# Reshaping a nanobody against a Vibrio DUF2787 protein

The surface our nanobody covers is a helical face rich in aromatic and greasy side chains, bordered by strands and a glycine-containing loop. It belongs to a DUF2787 domain-containing protein from Vibrio. Everything we say about structure and binding here is computed, and none of it is measured.

Here is the target: MKMIFTTEKLLLPVTTDLQGKLEQIANQHDLPTASTRALTYNFRDASYSAEDGGWHPVEIRIEQHQERWHFSYITDFSYVGYPYPELVKEVDFDFANGEAAFLYMPPQPISDTNVIDFYQMWELNFMTYLHMDVYDEITITID

And here is the starting nanobody: DVQLVESGGGLVQPGGSLRLSCAASESIFSNNFMAWYRQGPGEQRELVAVISSGGNTYYADSVKGRFTISRDNAKNMVYLLMSNLRPEDTAVYYCNRLMGGPWGQGTQVTVSS

Predicted starting complex, target first:
């Protein structure tokens, strides 16, 4: 299966490496992408907990419009709070609304140079973790 | 197991400098991007700086031009050189791999006139 991602209106410099990995994962899940409107990828380290640490969950949503895939959001989560930790959004790159949110900070335009610079570091790190196979639970939700 | 040890904090006057150190276990340090975070009194933890395994850096706007992150891959050490310190830099400072845990105890930095 081939996934063609849009090259226009890409608000962050999402690499072809990430795009290719998402295609590879969809193929491993044997998904019918030709008729599928949206995919939501969830990457988890099953042992991650507030007490013991581990790797943060990541969720990536892509949507197909006119046979081209567009990113909707990329979100990184962490446990926060005491005595009852909850999993909350630590970093949220919201392509649909053009905003980036960092935990405990006001939303910023996704086009800010600082956001773009952080995204590049974030994505390279995420790709490194994917190559290390740190996520032992990868699931896809189809819409 | 002790996986992260932050040190080098202390009391300093505004305009002063401090150098923080982080000793990380090999499992935390190797091939990972390393970061410094801070948590001020009554505040939540926020990202301060990141350094890639190859030495590329990122800084939060609040510290750009004043703080320098560095790493010594042979010693599994990460450093934060803080210059021109301000009262709002008062916090417990933590190091960690980016997008992961667990957390160390941190090191206290107090900037007070």
């Amino acid at each position: 299966m081939k996934m063609i991602f849009t090259t226009e209106k890409l608000l962050l410099p999402v690499t072809t490496d990430l795009q290719g990995k998402l295609e590879q994962i969809a193929n491993q899940h044997d998904l019918p992408t030709a008729s599928t409107r949206a995919l939501t990828y969830n990457f988890r380290d099953a042992s991650y907990s507030a007490e013991d640490g581990g790797w943060h969950p990541v969720e990536i949503r892509i949507e197909q419009h006119q046979e081209r895939w567009h990113f909707s959001y990329i979100t990184d989560f962490s446990y926060v709070g005491y005595p009852y930790p909850e999993l909350v959004k630590e970093v949220d790159f919201d392509f649909a609304n053009g905003e980036a949110a960092f935990l405990y900070m006001p939303p910023q335009p996704i086009s800010d140079t600082n956001v773009i610079d952080f995204y590049q570091m974030w994505e390279l790190n995420f790709m490194t973790y994917l190559h290390m196979d740190v996520y032992d639970e990868i699931t896809i939700t189809i819409d | 197991d002790v996986q992260l040890v932050e040190s080098g904090g202390g009391l300093v006057q505004p305009g002063g400098s401090l150098r923080l150190s982080c000793a990380a276990s090999e499992s935390i340090f190797s091939n990972n991007f390393m970061a410094w975070y801070r948590q001020g009194p009554g505040e939540q933890r926020e990202l301060v700086a990141v350094i890639s395994s190859g030495g590329n850096t990122y800084y939060a706007d609040s510290v750009k031009g004043r703080f320098t992150i560095s790493r010594d891959n042979a010693k599994n050490m990460v450093y934060l050189l803080m210059s021109n310190l301000r009262p709002e830099d008062t916090a417990v400072y933590y190091c960690n791999r980016l997008m992961g845990g667990p957390w160390g105890q941190g090191t206290q930095v107090t900037v007070s006139s």

Numbering runs sequentially along each chain, without an antibody scheme. Every swap is in the binder, and each design is compared with the parent, our best so far.

## Y58K and G100N

Y58, in CDR2, hydrogen-bonds to target N114 and rests against D117 and F118. G100, in CDR3, grazes target G54 and H56. The predicted binding outcome, compared with the parent, is a loss. No reliable pose emerges. Lysine could pair with target D117, but may be a poor substitute for a flat ring.

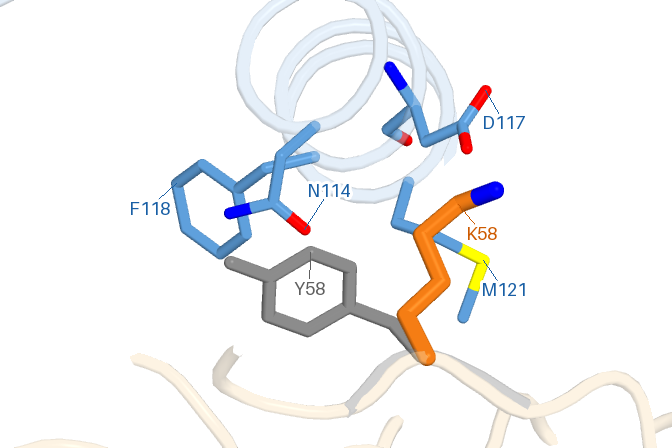
Y58K on the parent's pose near target N114, D117 and F118, with the old side chain gray, the new orange and target residues blue. Here and below, any dashes link polar atoms that lie close in one sampled model; the discussion ignores those that don't recur across predictions.

## V50L, Y58H, L98Y and G100R

Besides Y58 and G100, we change V50 in CDR2, which touches target M121, and L98 in CDR3, whose backbone bonds to target N125 and Y129. Predicted affinity: a steep decline from the parent. The placement is uncertain. Three side chains grow, so crowding is plausible.

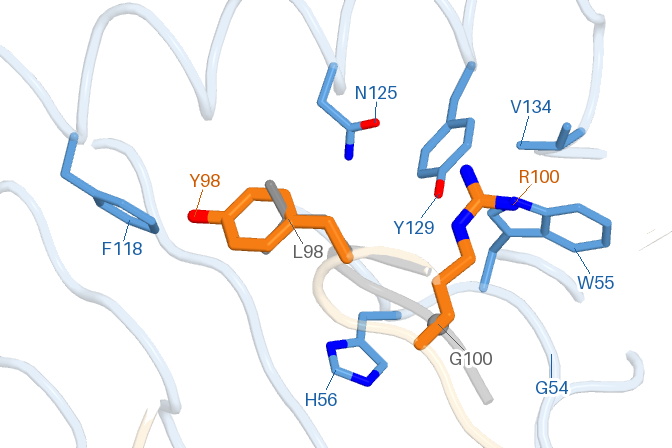
L98Y and G100R on the parent's pose, near target W55, H56, N125 and Y129.

## F33I, V50I, L98V and G101E

F33, in CDR1, lies against target M121, L124 and N125, while G101 pairs backbones with target G54. V50 and L98 change too. Against the parent, this binder shows a large loss of predicted affinity. It finds no convincing pose; perhaps the smaller side chains at 33 and 98 leave the helix poorly covered.

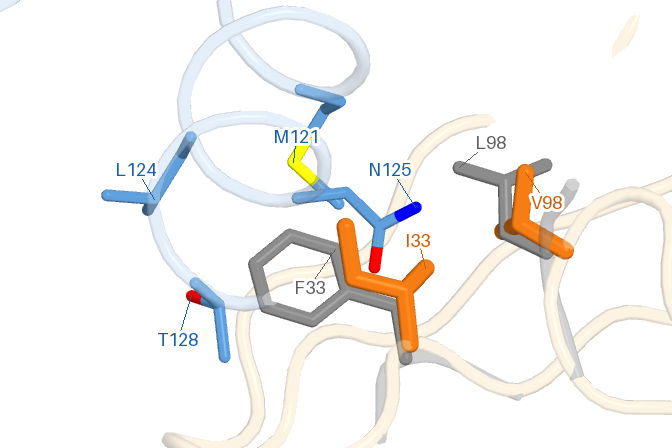
F33I and L98V on the parent's pose, near target M121, L124 and N125.

## Y58S and L98Y

We return to Y58, on target F118, and L98, on target N125. When you put these swaps in, predicted affinity falls sharply. We get no trustworthy complex. Serine gives up the ring, and the new tyrosine's hydroxyl may be awkward to bury.

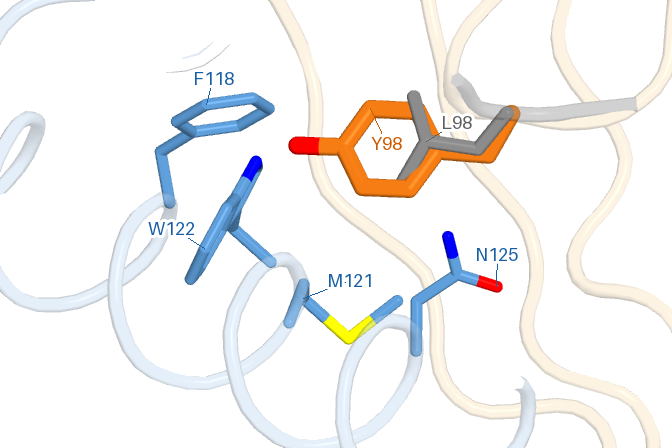
L98Y on the parent's pose, near target F118, M121, W122 and N125.

## S53N, N56K, Y58N and G101E

In CDR2, S53 has no steady partner and N56 brushes target M121. Y58 and G101 hold target N114 and G54, respectively. These swaps greatly reduce predicted affinity. The pose is unresolved, so blame is hard to assign, and the starting sequence remains the parent.

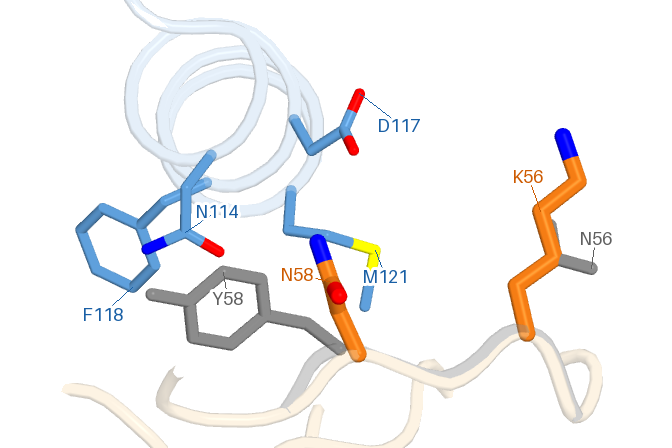
Y58N and N56K on the parent's pose, near target N114, D117, F118 and M121.

## L98F and G101D

Both CDR3 residues hydrogen-bond through their backbones, L98 to target N125 and Y129, and G101 to target G54. The predicted effect on binding is strongly favorable, and this becomes the parent.

F98 nestles against target F118, M121, W122 and N125, while D101 hydrogen-bonds to target Y48 and H56. Elsewhere, binder K64 gains a salt bridge to target D117. The ring probably fills a greasy hollow while the carboxylate secures the loop, though we cannot divide the credit. Glutamate at 101 appeared in two losing designs, so either length matters or its companions were responsible.

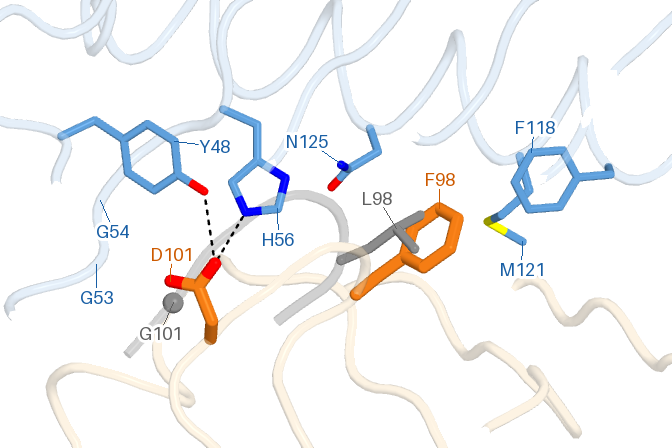
L98F and G101D with target Y48, H56, F118 and M121.

## F33Y and F98L

F33 now covers target M121, L124, N125 and T128, and F98 shares M121 and N125. The predicted binding outcome is a heavy loss. No dependable pose remains. Leucine likely underfills the hollow, and the added hydroxyl at 33 may also cost something.

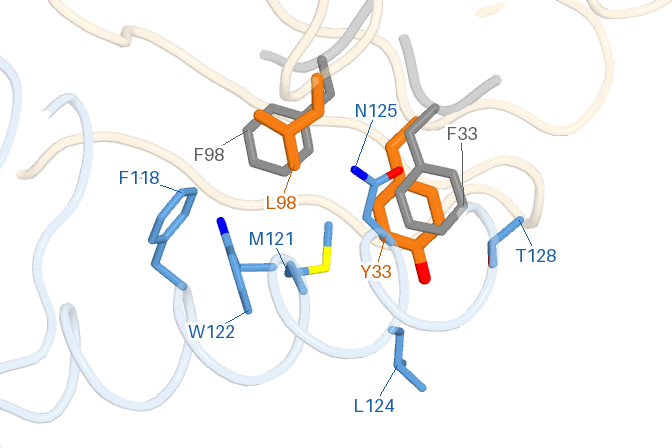
F98L and F33Y with target F118, M121, L124 and N125.

## F33L and F98M

The same two rings, both touching target M121, give way to nonaromatic, greasy side chains. Predicted affinity: far below the parent. The binder cannot be placed with confidence, suggesting that shape matters here as well as hydrophobicity.

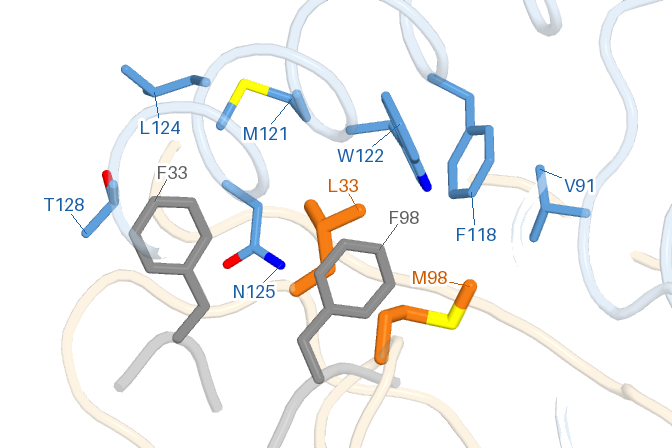
F98M and F33L with target F118, M121, W122 and L124.

## F33D and V50P

F33 and V50 both lean on target M121. Compared with the parent, this binder shows a major loss of predicted affinity. Its position is unsettled. Aspartate brings charge to a greasy patch, and proline may distort the binder's strand.

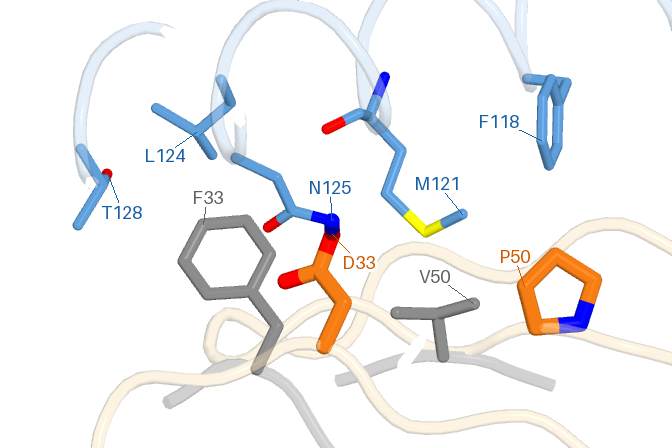
F33D and V50P with target M121, L124 and N125.

## S30R, S53N, G54R and N56S

Binder S30, S53 and G54 make no lasting contact, and N56 skims target M121 and L124. When you put these swaps in, predicted affinity holds about level, so we keep the parent. N53 just reaches target T128, S56 grazes M121, and neither arginine finds a steady partner. These positions seem peripheral enough to tolerate change.

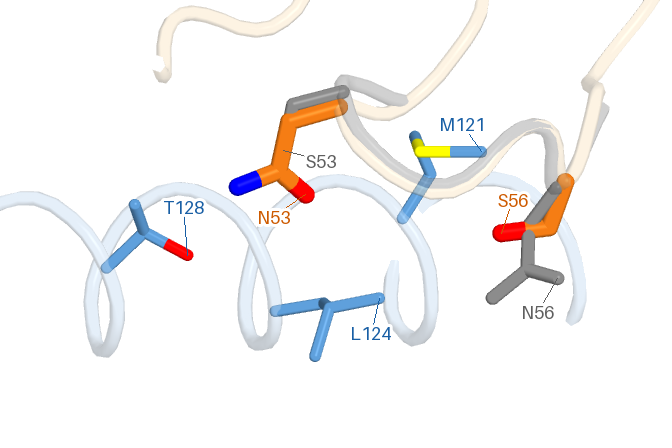
N56S and S53N with target M121, L124 and T128.

## N56L and M99L

N56 sits at the rim by target M121 and L124. M99, in CDR3, touches target D76 and E90, and its backbone bonds to target H56. The swaps enhance predicted affinity, and both carry forward.

L56 still makes only glancing contact. L99 keeps the backbone bond but loses the packing. Binder R97 gains a hydrogen bond to target Y129, and D101 gains one to the backbone of target G54. CDR3 may settle better, but the leucines' own contacts don't explain the gain.

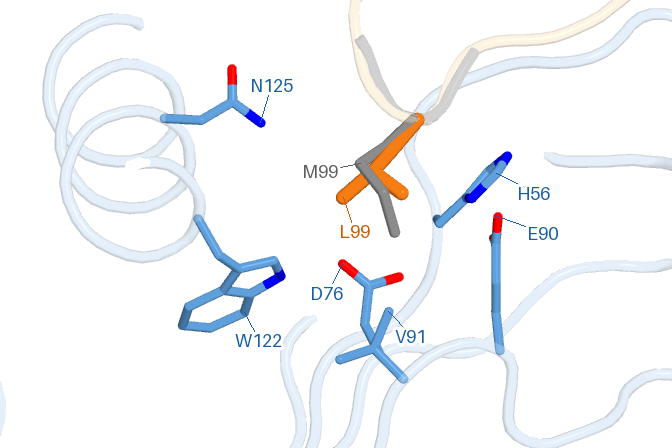
M99L with target H56, D76 and E90.

## Y58W and F98L

Y58 bonds to target N114 and covers D117, F118 and M121, while F98 touches target F118, M121 and N125. The predicted effect on binding is detrimental. W58 keeps a bond to N114, adds one to its backbone and reaches target F102, but leaves M121. L98 loses F118 and M121. Tryptophan's additions apparently cannot offset the thinner coverage of the helix.

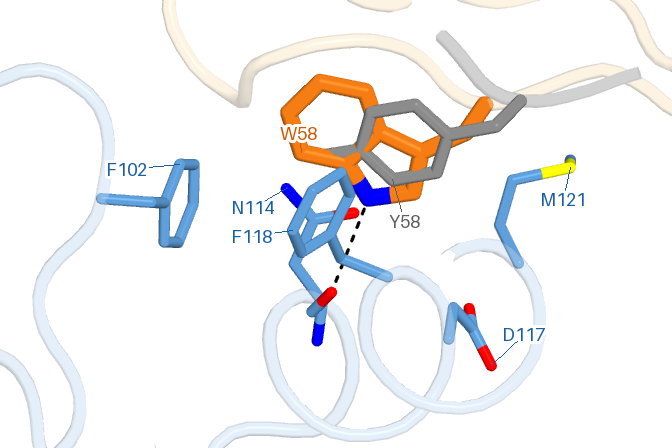
Y58W with target F102, N114, D117 and F118.

## L56P, Y58A, Y59S and L99V

L56 skims target M121, Y58 covers target F118, Y59 grazes target N114, and L99 bonds to target H56. The predicted binding outcome is a large loss. No credible pose appears, perhaps because CDR2 loses two rings and takes on a constraining proline.

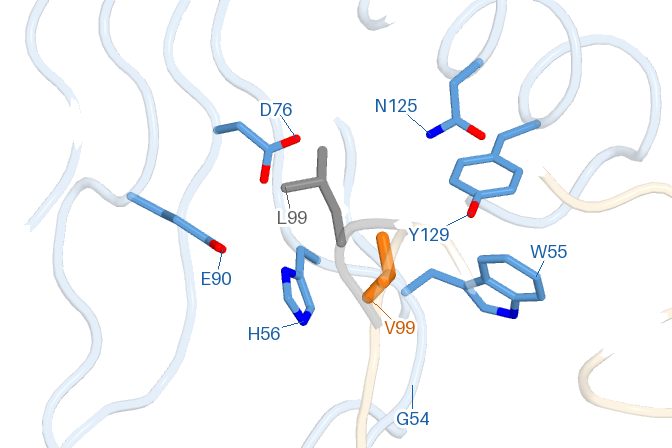
L99V on the parent's pose, near target H56, D76 and E90.

## Y58T, R97Y, F98R and G100I

Y58 and F98 share target F118, R97 bonds to target G54 and Y129, and G100 brushes target H56. Predicted affinity: a severe decline from the parent. The complex is poorly defined. Arginine in the greasy hollow is one plausible culprit among several.

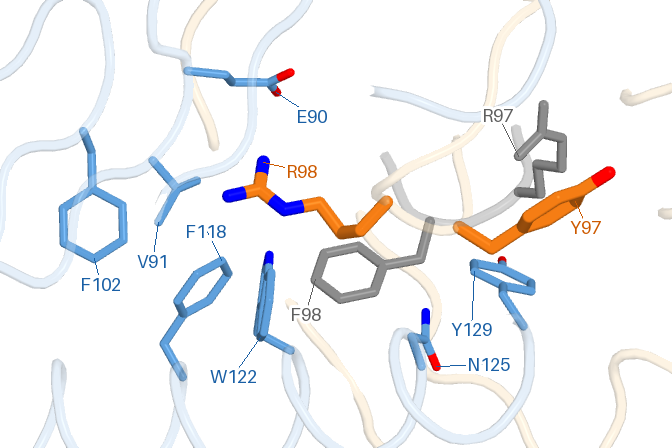
F98R and R97Y with target F118, W122, N125 and Y129.

## N32Y, L56S, L99M and G100Y

N32, in CDR1, only skims target Y129 and M132. L56 and G100 lightly touch target M121 and H56, respectively, and L99's backbone bonds to that histidine. Against the parent, this binder shows a gain in predicted affinity, and we carry all four swaps forward.

Y32 settles onto target Y129 and M132, and Y100 onto target G54 and W55. M99 packs against target D76, E90 and W122, while S56 stays marginal. Binder R97 loses its hydrogen bonds. The tyrosines probably help by turning near misses into broad contact, although neither is tested alone.

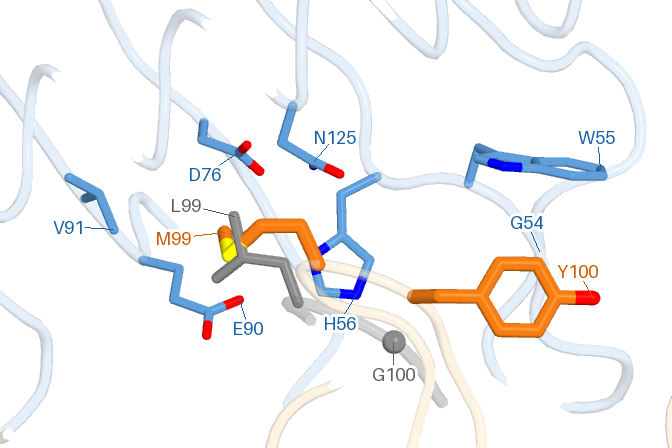
L99M and G100Y with target G54, W55, D76 and E90.

## Y58I and R97Q

Y58 now rests on target D117, F118 and M121, and R97 just brushes target W55 and Y129. When you put these swaps in, predicted affinity drops steeply, so the parent stays. Both new residues keep the same partners. Binder D61 gains a bond to target N114, and M99 trades target E90 for H56. These modest shifts don't explain so large a fall.

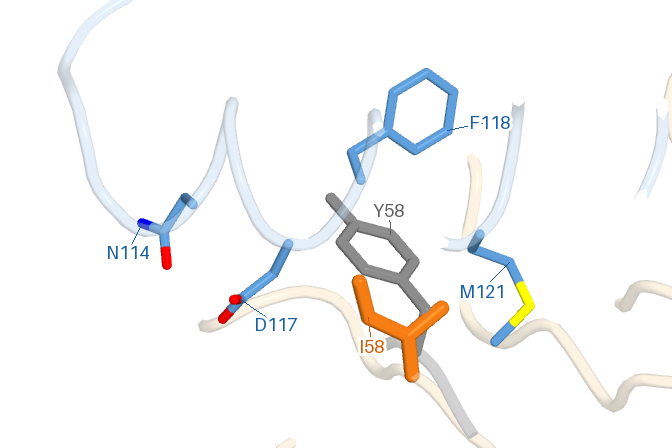
Y58I with target N114, D117, F118 and M121.

## What this target wants

Our best design carries N32Y, N56S, L98F, G100Y and G101D. It has a confidently modelled interface and is predicted to bind far better than the start.

Its sequence is: DVQLVESGGGLVQPGGSLRLSCAASESIFSNYFMAWYRQGPGEQRELVAVISSGGSTYYADSVKGRFTISRDNAKNMVYLLMSNLRPEDTAVYYCNRFMYDPWGQGTQVTVSS

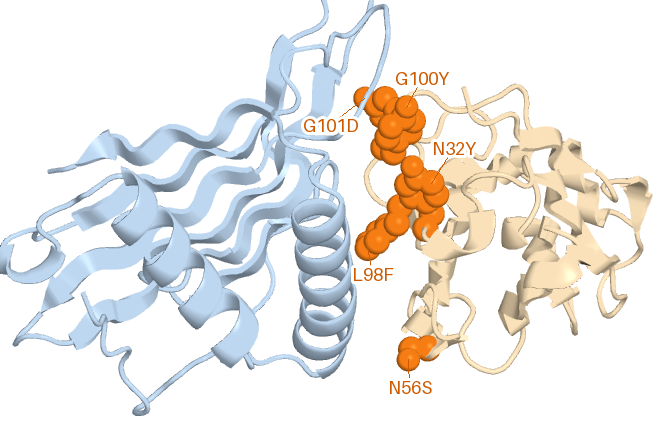
The final complex, with the target pale blue, the binder pale orange and side chains that differ from the start as orange spheres.

The predictions favor aromatic coverage of the helical face: binder F33, Y58 and F98 around target M121, supported by V50 and by framework L47 against target F118. At the edges, they favor tyrosines at 32 and 100, against target Y129 and W55. At 101 they favor aspartate, a short hydrogen-bond acceptor for target Y48 and H56. Position 99 accepts methionine or leucine, and binder positions 30, 53, 54 and 56 look more forgiving.

They argue against shrinking the central rings, putting charge in their place, or introducing proline into CDR2. Every design that replaces F33, Y58 or F98 loses predicted affinity, but always alongside other swaps, so the case for each ring rests on that recurring pattern.